# A nanobody interface with a DUF35 domain-containing protein

The target, a DUF35 domain-containing protein from Pseudomonadota: MPGVEKGPGPDAVFAAKLAEGTFEIQKCGGCGTHVFHPRVICPACGGADLGWVTPTGRGTVYARTVVRRKPERGGDYNVVLVDLEEGVRMMSRIDGIAHDRIVAGLKVTASVGEGAEGEPAVVFLPEGGAQ

The starting nanobody: EVQLLESGGGEVQPGGSLRLSCAASGFTVSDYMMSWYRQAPGKQREWVSTITRRGVTVYAESVKGRFTISRDNAKNTLYLQMSSLRAEDTAVYYCAKVTFKPVTRGKPPDLYWGQGTLVTVKP

Folding the sequences together gives this model.
């Protein structure tokens, strides 16, 4: 298939955009479905015309968990699933709010920060900023 | 206030090496993601490499394995060690401070640029 790698794969493209401070997700040119985890084939229609678009950045917390970690290793952190307005679900974390105040339905806004390993990553803040 | 001064460019034969430096003032380099970009004549500026605040390095596929980004926090200086240079690496190289903002439609992050240093790899 022409969709087999001829340049950097979609994961590498996404990572490069994040390293520039840019968050984009894919959108199928054939059916209009937004796609996250980057792919070569649209999961909705099977087409290969996947472009990159900037989402609104607005999302809603679907699920939350707290991972307990010793203070000397950075302390507790949250892991969330966030539904973006575009209809994709992302695993990430929320900064700027106490973990126990993160509930399903909380409105959040995407940003580009650093993930748990220090890599460029998408992170979220409560809508309206840190609380 | 914020200033970035690139140096270390010059002419080099194919297969050669150069080390670029970027002296920063007005901010601490380890507090930000820092990047190298390059712009060849007549082309758009393209991303080369990034080092994160925690020291994780990321490279464009075209330079992976040949270029190494690093920093010296005591000297507040960013480096790009370039090896196995090719004609297509000829460009003005810029260092950049990346400032994150909440995601907004169609807006790139704020980047502060240096003046650039020219690298010429002879044909």
């Amino acid at each position: 298939m022409p969709g087999v790698e001829k340049g950097p794969g979609p994961d590498a493209v996404f990572a490069a955009k994040l390293a520039e401070g840019t968050f984009e997700i894919q959108k199928c040119g054939g059916c209009g479905t937004h796609v996250f985890h980057p792919r070569v084939i649209c999961p909705a229609c099977g087409g290969a015309d996947l472009g990159w678009v900037t989402p609104t950045g607005r999302g809603t917390v679907y699920a939350r968990t707290v991972v307990r970690r010793k203070p000397e290793r950075g302390g507790d952190y949250n892991v969330v699933l966030v539904d973006l307005e575009e209809g994709v679900r992302m695993m990430s974390r929320i900064d700027g709010i106490a973990h126990d105040r993160i509930v399903a339905g909380l409105k959040v806004t995407a940003s580009v920060g650093e993930g748990a390993e220090g890599e460029p990553a998408v992170v979220f803040l409560p809508e309206g900023g840190a609380q | 206030e914020v200033q970035l001064l690139e140096s270390g460019g010059g002419e080099v034969q194919p297969g050669g090496s150069l080390r670029l430096s970027c002296a920063a003032s007005g901010f601490t380099v380890s507090d930000y993601m820092m990047s190298w970009y390059r712009q060849a004549p007549g082309k758009q500026r393209e991303w080369v490499s990034t080092i994160t605040r925690r020291g994780v390095t990321v490279y464009a596929e075209s330079v992976k394995g040949r270029f190494t980004i690093s920093r010296d926090n005591a000297k507040n200086t960013l480096y790009l060690q370039m090896s196995s240079l090719r004609a297509e690496d000829t460009a003005v190289y810029y260092c950049a401070k990346v400032t994150f903002k909440p995601v907004t439609r169609g807006k790139p992050p704020d980047l502060y640029w240096g003046q650039g240093t020219l690298v010429t790899v002879k044909p």

The site on the target comprises a helix bearing Ala19 and Glu20, a loop from Gly21 to Phe23, a strand from Thr109 to Gly115, and a turn leading to the strand bearing Pro120. Numbering is sequential along each chain and follows no antibody scheme.

Every structure and binding outcome here is computed rather than measured. Each candidate makes substitutions in the running best binder, initially the starting nanobody, and is compared with it.

## The CDR3 loop

Candidate 1 introduces p.Pro108Leu, replacing a proline with no lasting target contact. The substitution is a predicted loss for binding. The variant cannot be placed reliably on the target, so contacts offer no explanation.

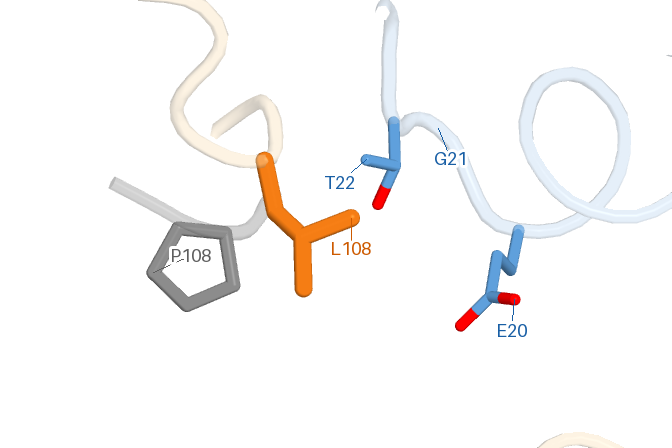
The p.Pro108Leu substitution, with the old side chain gray, the new one orange, and target Glu20, Gly21 and Thr22 blue. Here and below, any dashes link polar atoms that lie close in one sampled model; a bond that most other predictions lack is treated as absent in the text.

Candidate 2 carries p.Val103Lys. The valine rests against target Phe23, Gly57, Ala110 and Ser111 and shares a backbone hydrogen bond with Ala110. Adding this substitution should make binding weaker. No dependable pose emerges, but a charged side chain plausibly suits this largely nonpolar patch poorly.

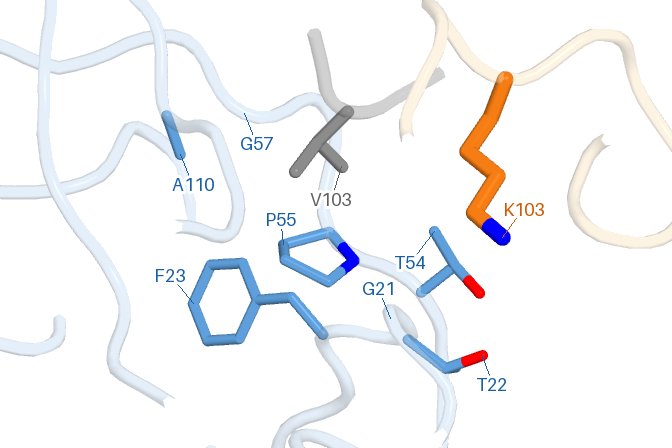
The p.Val103Lys variant laid onto the earlier pose, near target Phe23, Gly57 and Ala110.

Candidate 3 changes the same valine through p.Val103Leu. Bearing this substitution, the binder is predicted to bind with about the same strength. Leucine retains only target Phe23 and the Ala110 backbone bond, while the backbone of binder Lys101 gains a hydrogen bond to target Ser111, perhaps compensating.

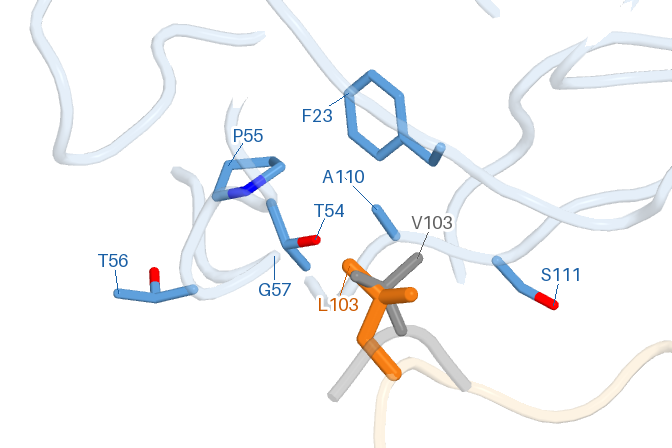
The p.Val103Leu substitution beside target Phe23, Gly57, Ala110 and Ser111.

Candidate 4 combines p.Lys101Arg and p.Gly106Ala, at positions that graze target Ser111 and Thr54, respectively. The modelled interaction keeps the strength of the running best. Both contacts stay marginal, which probably explains the indifference. The starting nanobody remains the running best.

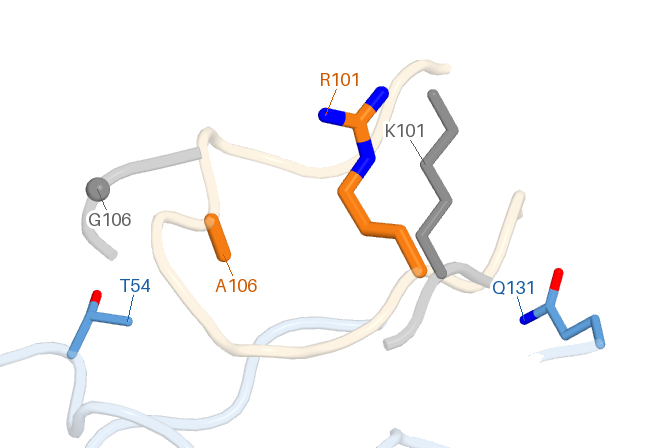
The p.Lys101Arg and p.Gly106Ala substitutions with target Thr54 and Gln131.

## Around target Glu114 and Pro120

Candidate 5 pairs p.Arg53Phe in CDR2 with p.Gly106Thr in CDR3. The arginine holds target Glu114 through packing, a salt bridge and a backbone hydrogen bond, while the glycine brushes target Thr54. Taken together, the substitutions appear in the prediction to disfavor binding strongly. No reliable pose results. Phenylalanine cannot supply a polar side-chain partner for the glutamate, but neither substitution can be blamed alone.

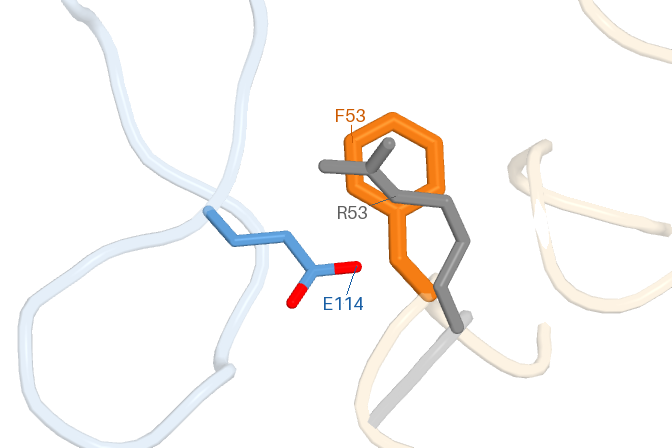
The p.Arg53Phe substitution beside target Glu114.

Candidate 6 introduces p.Met33Trp in CDR1, where methionine touches target Ala19 and Pro120. Relative to the running best, it is predicted to bind far better. Tryptophan keeps both contacts, reaches target Val112, Gly113 and Glu114, and hydrogen-bonds to Glu114. Its broad ring probably covers strand surface that methionine leaves open, while also offering a hydrogen-bond donor. Binder Trp33 is carried forward.

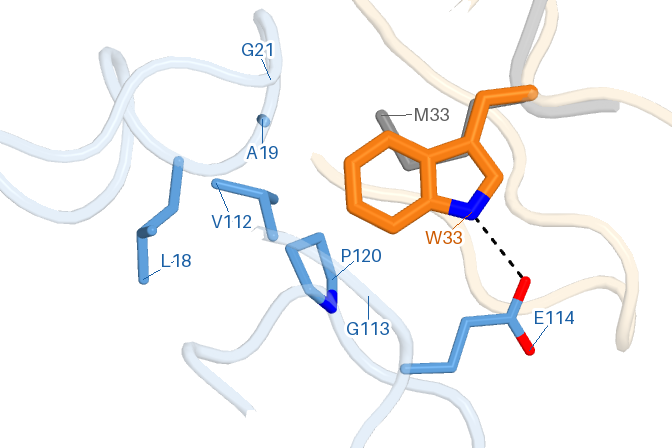
The p.Met33Trp substitution among target Ala19, Val112, Gly113, Glu114 and Pro120.

Candidate 7 makes p.Val58Ile in CDR2, where valine also lies against target Ala19 and Pro120. The substitution is computed to be binding-neutral. Isoleucine meets the same partners, so its extra carbon seems to add little, and valine stays.

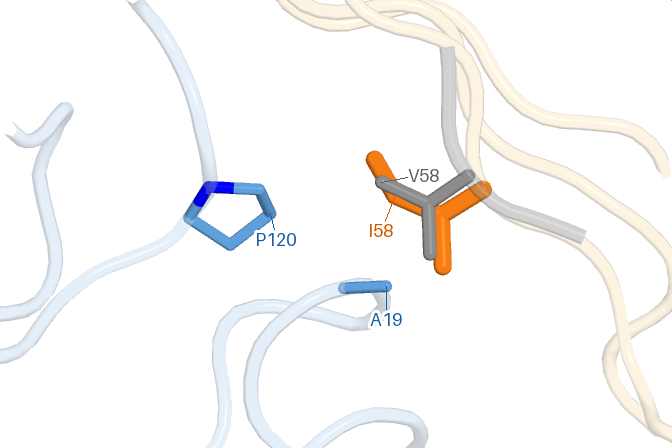
The p.Val58Ile substitution beside target Ala19 and Pro120.

## The target strand and its neighboring loops

Candidate 8 carries p.Val103Phe, replacing the valine nestled among target Phe23, Gly57, Ala110 and Ser111. Adding this substitution should leave predicted binding about the same. Phenylalanine only skims target Thr56, Thr109 and Ala110 and loses the backbone bond, so the contacts do not explain the tolerance. Valine is retained.

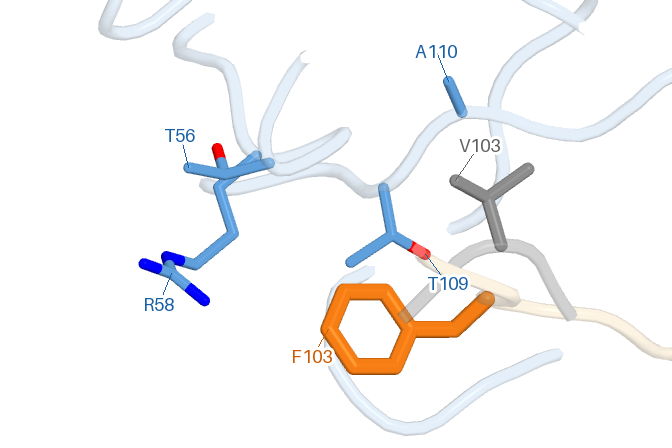
The p.Val103Phe substitution, with the old binder laid onto the new pose, near target Thr56, Thr109 and Ala110.

Candidate 9 combines p.Pro102Ala and p.Pro109His in CDR3. The first proline scarcely reaches target Ala110, and the second rests on target Gly21. The modelled interaction gains strength over the running best.

Alanine contacts target Thr109, while histidine keeps the Gly21 contact and hydrogen-bonds to the backbone of target Glu20. The binder's Lys101 backbone bonds to target Ser111, and its Pro108 settles against target Gly21 and Val112, although binder Phe100 loses target Gly21 and binder Val103 loses target Ser111. Removing two rigid prolines may let the loop fit more closely. Their separate contributions are unknown, and both substitutions are carried forward.

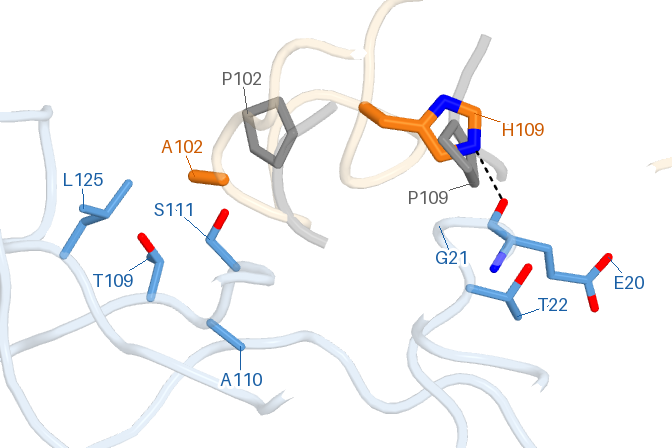
The p.Pro109His and p.Pro102Ala substitutions with target Glu20, Gly21, Thr109 and Ala110.

Candidate 10 pairs p.Arg53Thr with p.Arg54Lys. Both arginines form salt bridges with target Glu114, and the second also bonds to the backbone of target Gly115 and Ala116 and touches Gly118. Bearing these substitutions, the binder is expected to bind with little change in strength. The salt bridges disappear, but both new residues bond to Glu114 through their backbones, and threonine adds a side-chain hydrogen bond. Such bonds may suffice in place of charge pairing. The arginines stay.

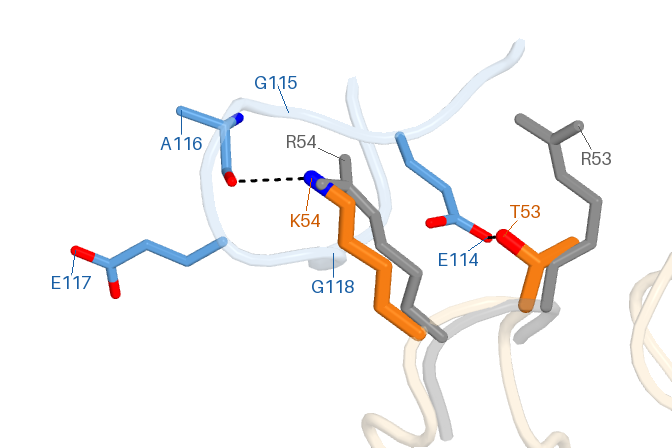
The p.Arg54Lys and p.Arg53Thr substitutions beside target Glu114 through Gly118.

Candidate 11 applies p.Pro108Leu to the present running best, whose proline touches target Gly21, Thr22 and Val112. Taken on its own, the substitution is predicted to favor binding. Leucine keeps those partners, adds target Phe23 and Ser111, and forms a backbone hydrogen bond with Gly21. Unlike proline, it has a backbone NH to donate.

The same substitution fares worse in candidate 1, so its benefit probably depends on the loop first lying against the target, as it does after the intervening substitutions. Binder Leu108 is carried forward.

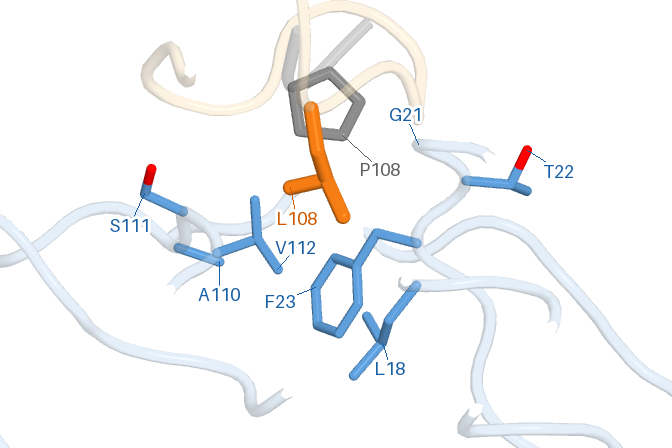
The p.Pro108Leu substitution among target Gly21, Thr22, Phe23, Ser111 and Val112.

## Across the rim and center of the site

Candidate 12 introduces p.Arg105Gln, at a CDR3 position in glancing contact with target Thr54. Relative to the running best, it is predicted to bind about the same. Glutamine is equally peripheral, suggesting that neither side chain contributes much, and it is not kept.

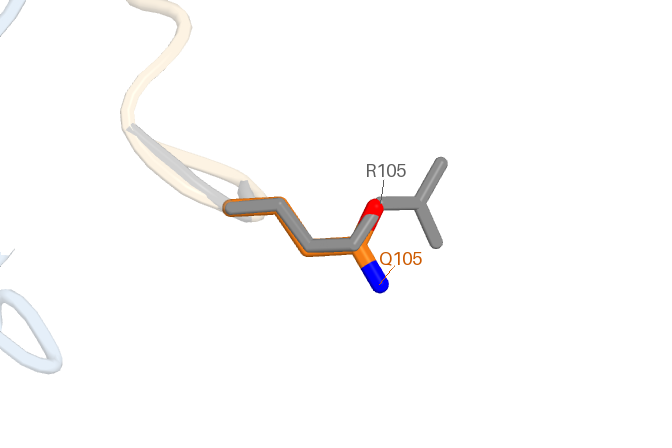
The p.Arg105Gln substitution, with no target residue near enough to draw.

Candidate 13 makes p.Phe100Gln, replacing a ring that covers target Val112 and Gly113. The substitution is binding-neutral in the model. Glutamine retains Val112, and binder Tyr37 replaces binder His109 in bonding to the backbone of target Glu20. An aromatic ring seems dispensable here, though phenylalanine stays.

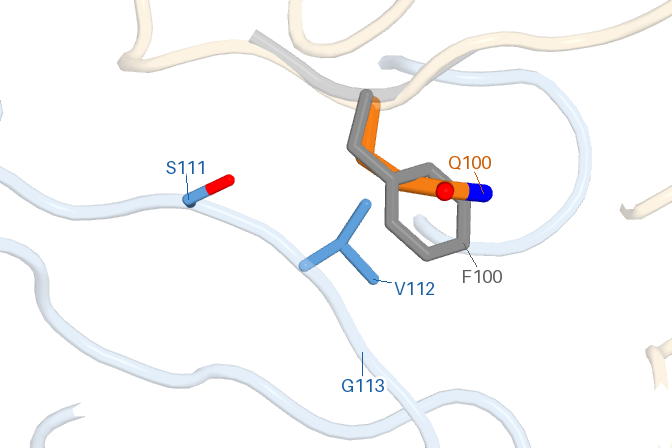
The p.Phe100Gln substitution beside target Ser111, Val112 and Gly113.

Candidate 14 carries p.Val58Leu, where valine now touches target Ala16, Ala19 and Pro120. Adding this substitution should make little difference to predicted binding. Leucine trades target Ala16 for Ala15, and binder Tyr37 again bonds to target Glu20. This nonpolar surface apparently accepts several aliphatic shapes. The running best is unchanged.

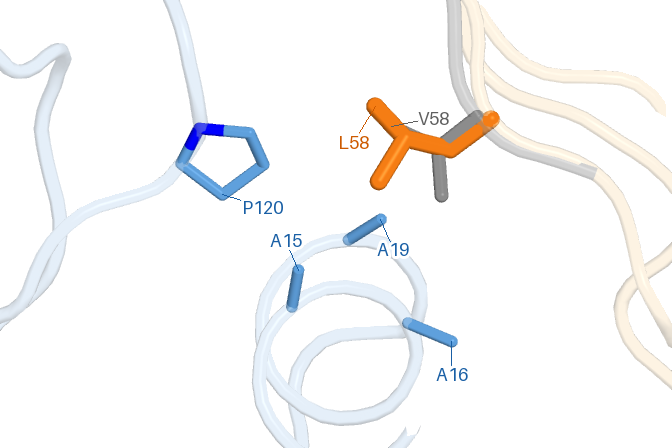
The p.Val58Leu substitution with target Ala15, Ala16, Ala19 and Pro120.

Candidate 15 introduces p.Gly106Leu. The glycine now shares a backbone hydrogen bond with target Phe23. Bearing this substitution, the binder is predicted to bind much less strongly. Leucine finds no stable contact and the pose shifts, separating binder Val58, Phe100 and Lys101 from target Ala16, Gly113 and Ser111, respectively. The loop's present fit may require glycine's small size or backbone freedom.

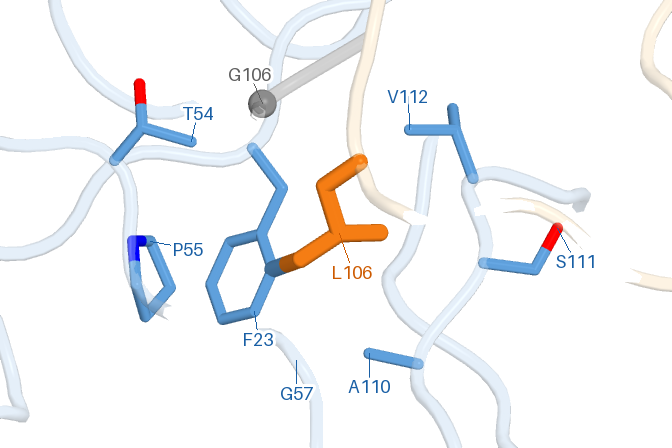
The p.Gly106Leu substitution near target Phe23, Thr54, Gly57 and Ala110.

Candidate 16 makes p.Trp33Met, replacing the ring that spans target Val112, Gly113, Glu114 and Pro120. The modelled interaction loses a great deal of strength against the running best. Methionine touches only Glu114 and Pro120 and lacks the hydrogen bond, while binder Val58 and Phe100 also lose contacts. The reversal supports a central role for tryptophan, which stays.

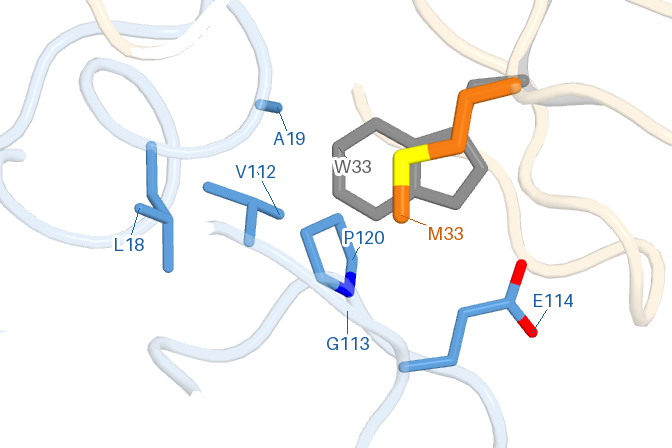
The p.Trp33Met substitution among target Val112, Gly113, Glu114 and Pro120.

Candidate 17 combines p.Phe100Tyr and p.Leu108Phe. The original phenylalanine contacts target Val112 and Gly113, and the leucine bridges the target's Gly21 loop and Val112 strand. Taken together, the substitutions are predicted to disfavor binding. Tyrosine loses Gly113, and the new phenylalanine gains target Leu18 but loses Ser111. Packing by binder Val103 and His109 also thins. Two larger side chains may crowd the loop, though their effects cannot be separated. Neither is kept.

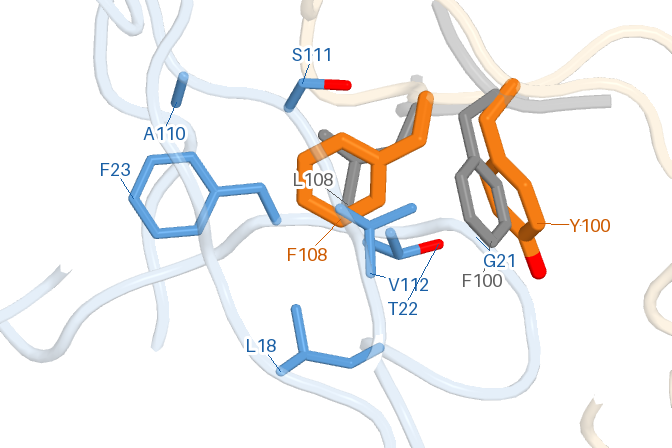
The p.Leu108Phe and p.Phe100Tyr substitutions with target Leu18, Gly21, Phe23 and Val112.

Candidate 18 carries p.Gly106Thr, replacing the glycine bonded to target Phe23. Relative to the running best, it is expected to bind worse. Threonine makes no lasting contact, and binder Phe100, Leu108 and His109 each lose some packing. Again the loop seems to need glycine. The tolerance of alanine in candidate 4 may reflect its smaller size, or a loop not yet bonded to Phe23.

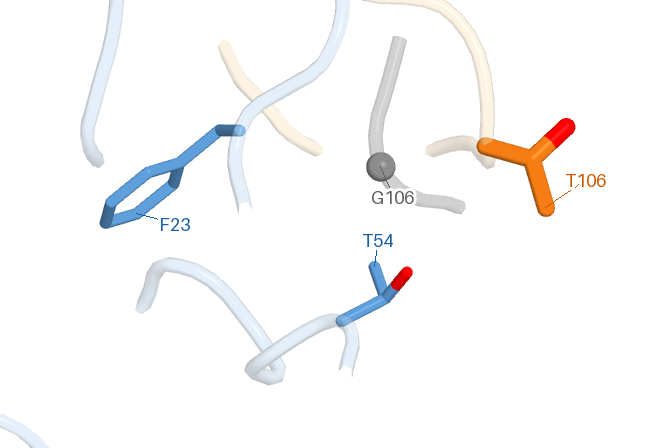
The p.Gly106Thr substitution beside target Phe23 and Thr54.

## The whole interface

The best design overall is candidate 11, which carries p.Met33Trp, p.Pro102Ala, p.Pro108Leu and p.Pro109His. Its interface is confidently modelled, and it is predicted to bind far better than the starting nanobody.

Its sequence: EVQLLESGGGEVQPGGSLRLSCAASGFTVSDYWMSWYRQAPGKQREWVSTITRRGVTVYAESVKGRFTISRDNAKNTLYLQMSSLRAEDTAVYYCAKVTFKAVTRGKLHDLYWGQGTLVTVKP

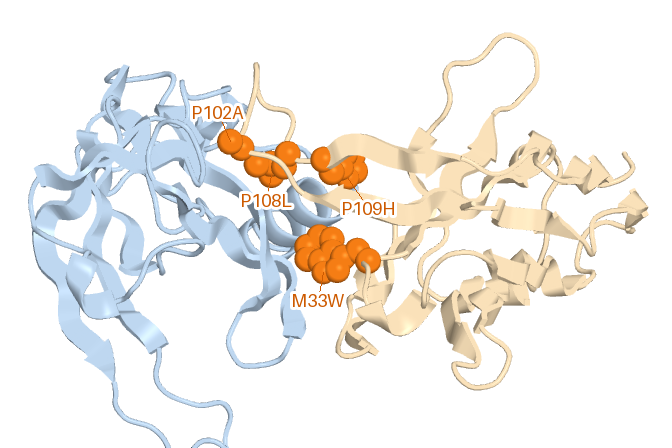
The final complex, with the target pale blue, the binder pale orange, and side chains that differ from the start as orange spheres.

The predictions favor tryptophan at binder position 33, covering the target strand and bonding to target Glu114. In CDR3 they favor Ala102 and His109 as a pair and, in that setting, Leu108 between the target's loop and strand, with Gly106 bonding to the backbone of target Phe23.

Binder positions 58 and 103 accept several nonpolar side chains, while 53 and 54 suit polar residues that can bond to target Glu114. Binder positions 100 and 105 tolerate glutamine. The predictions argue against lysine at binder position 103, leucine or threonine at 106, phenylalanine at 53 at least in combination with Thr106, and enlarging 100 and 108 together.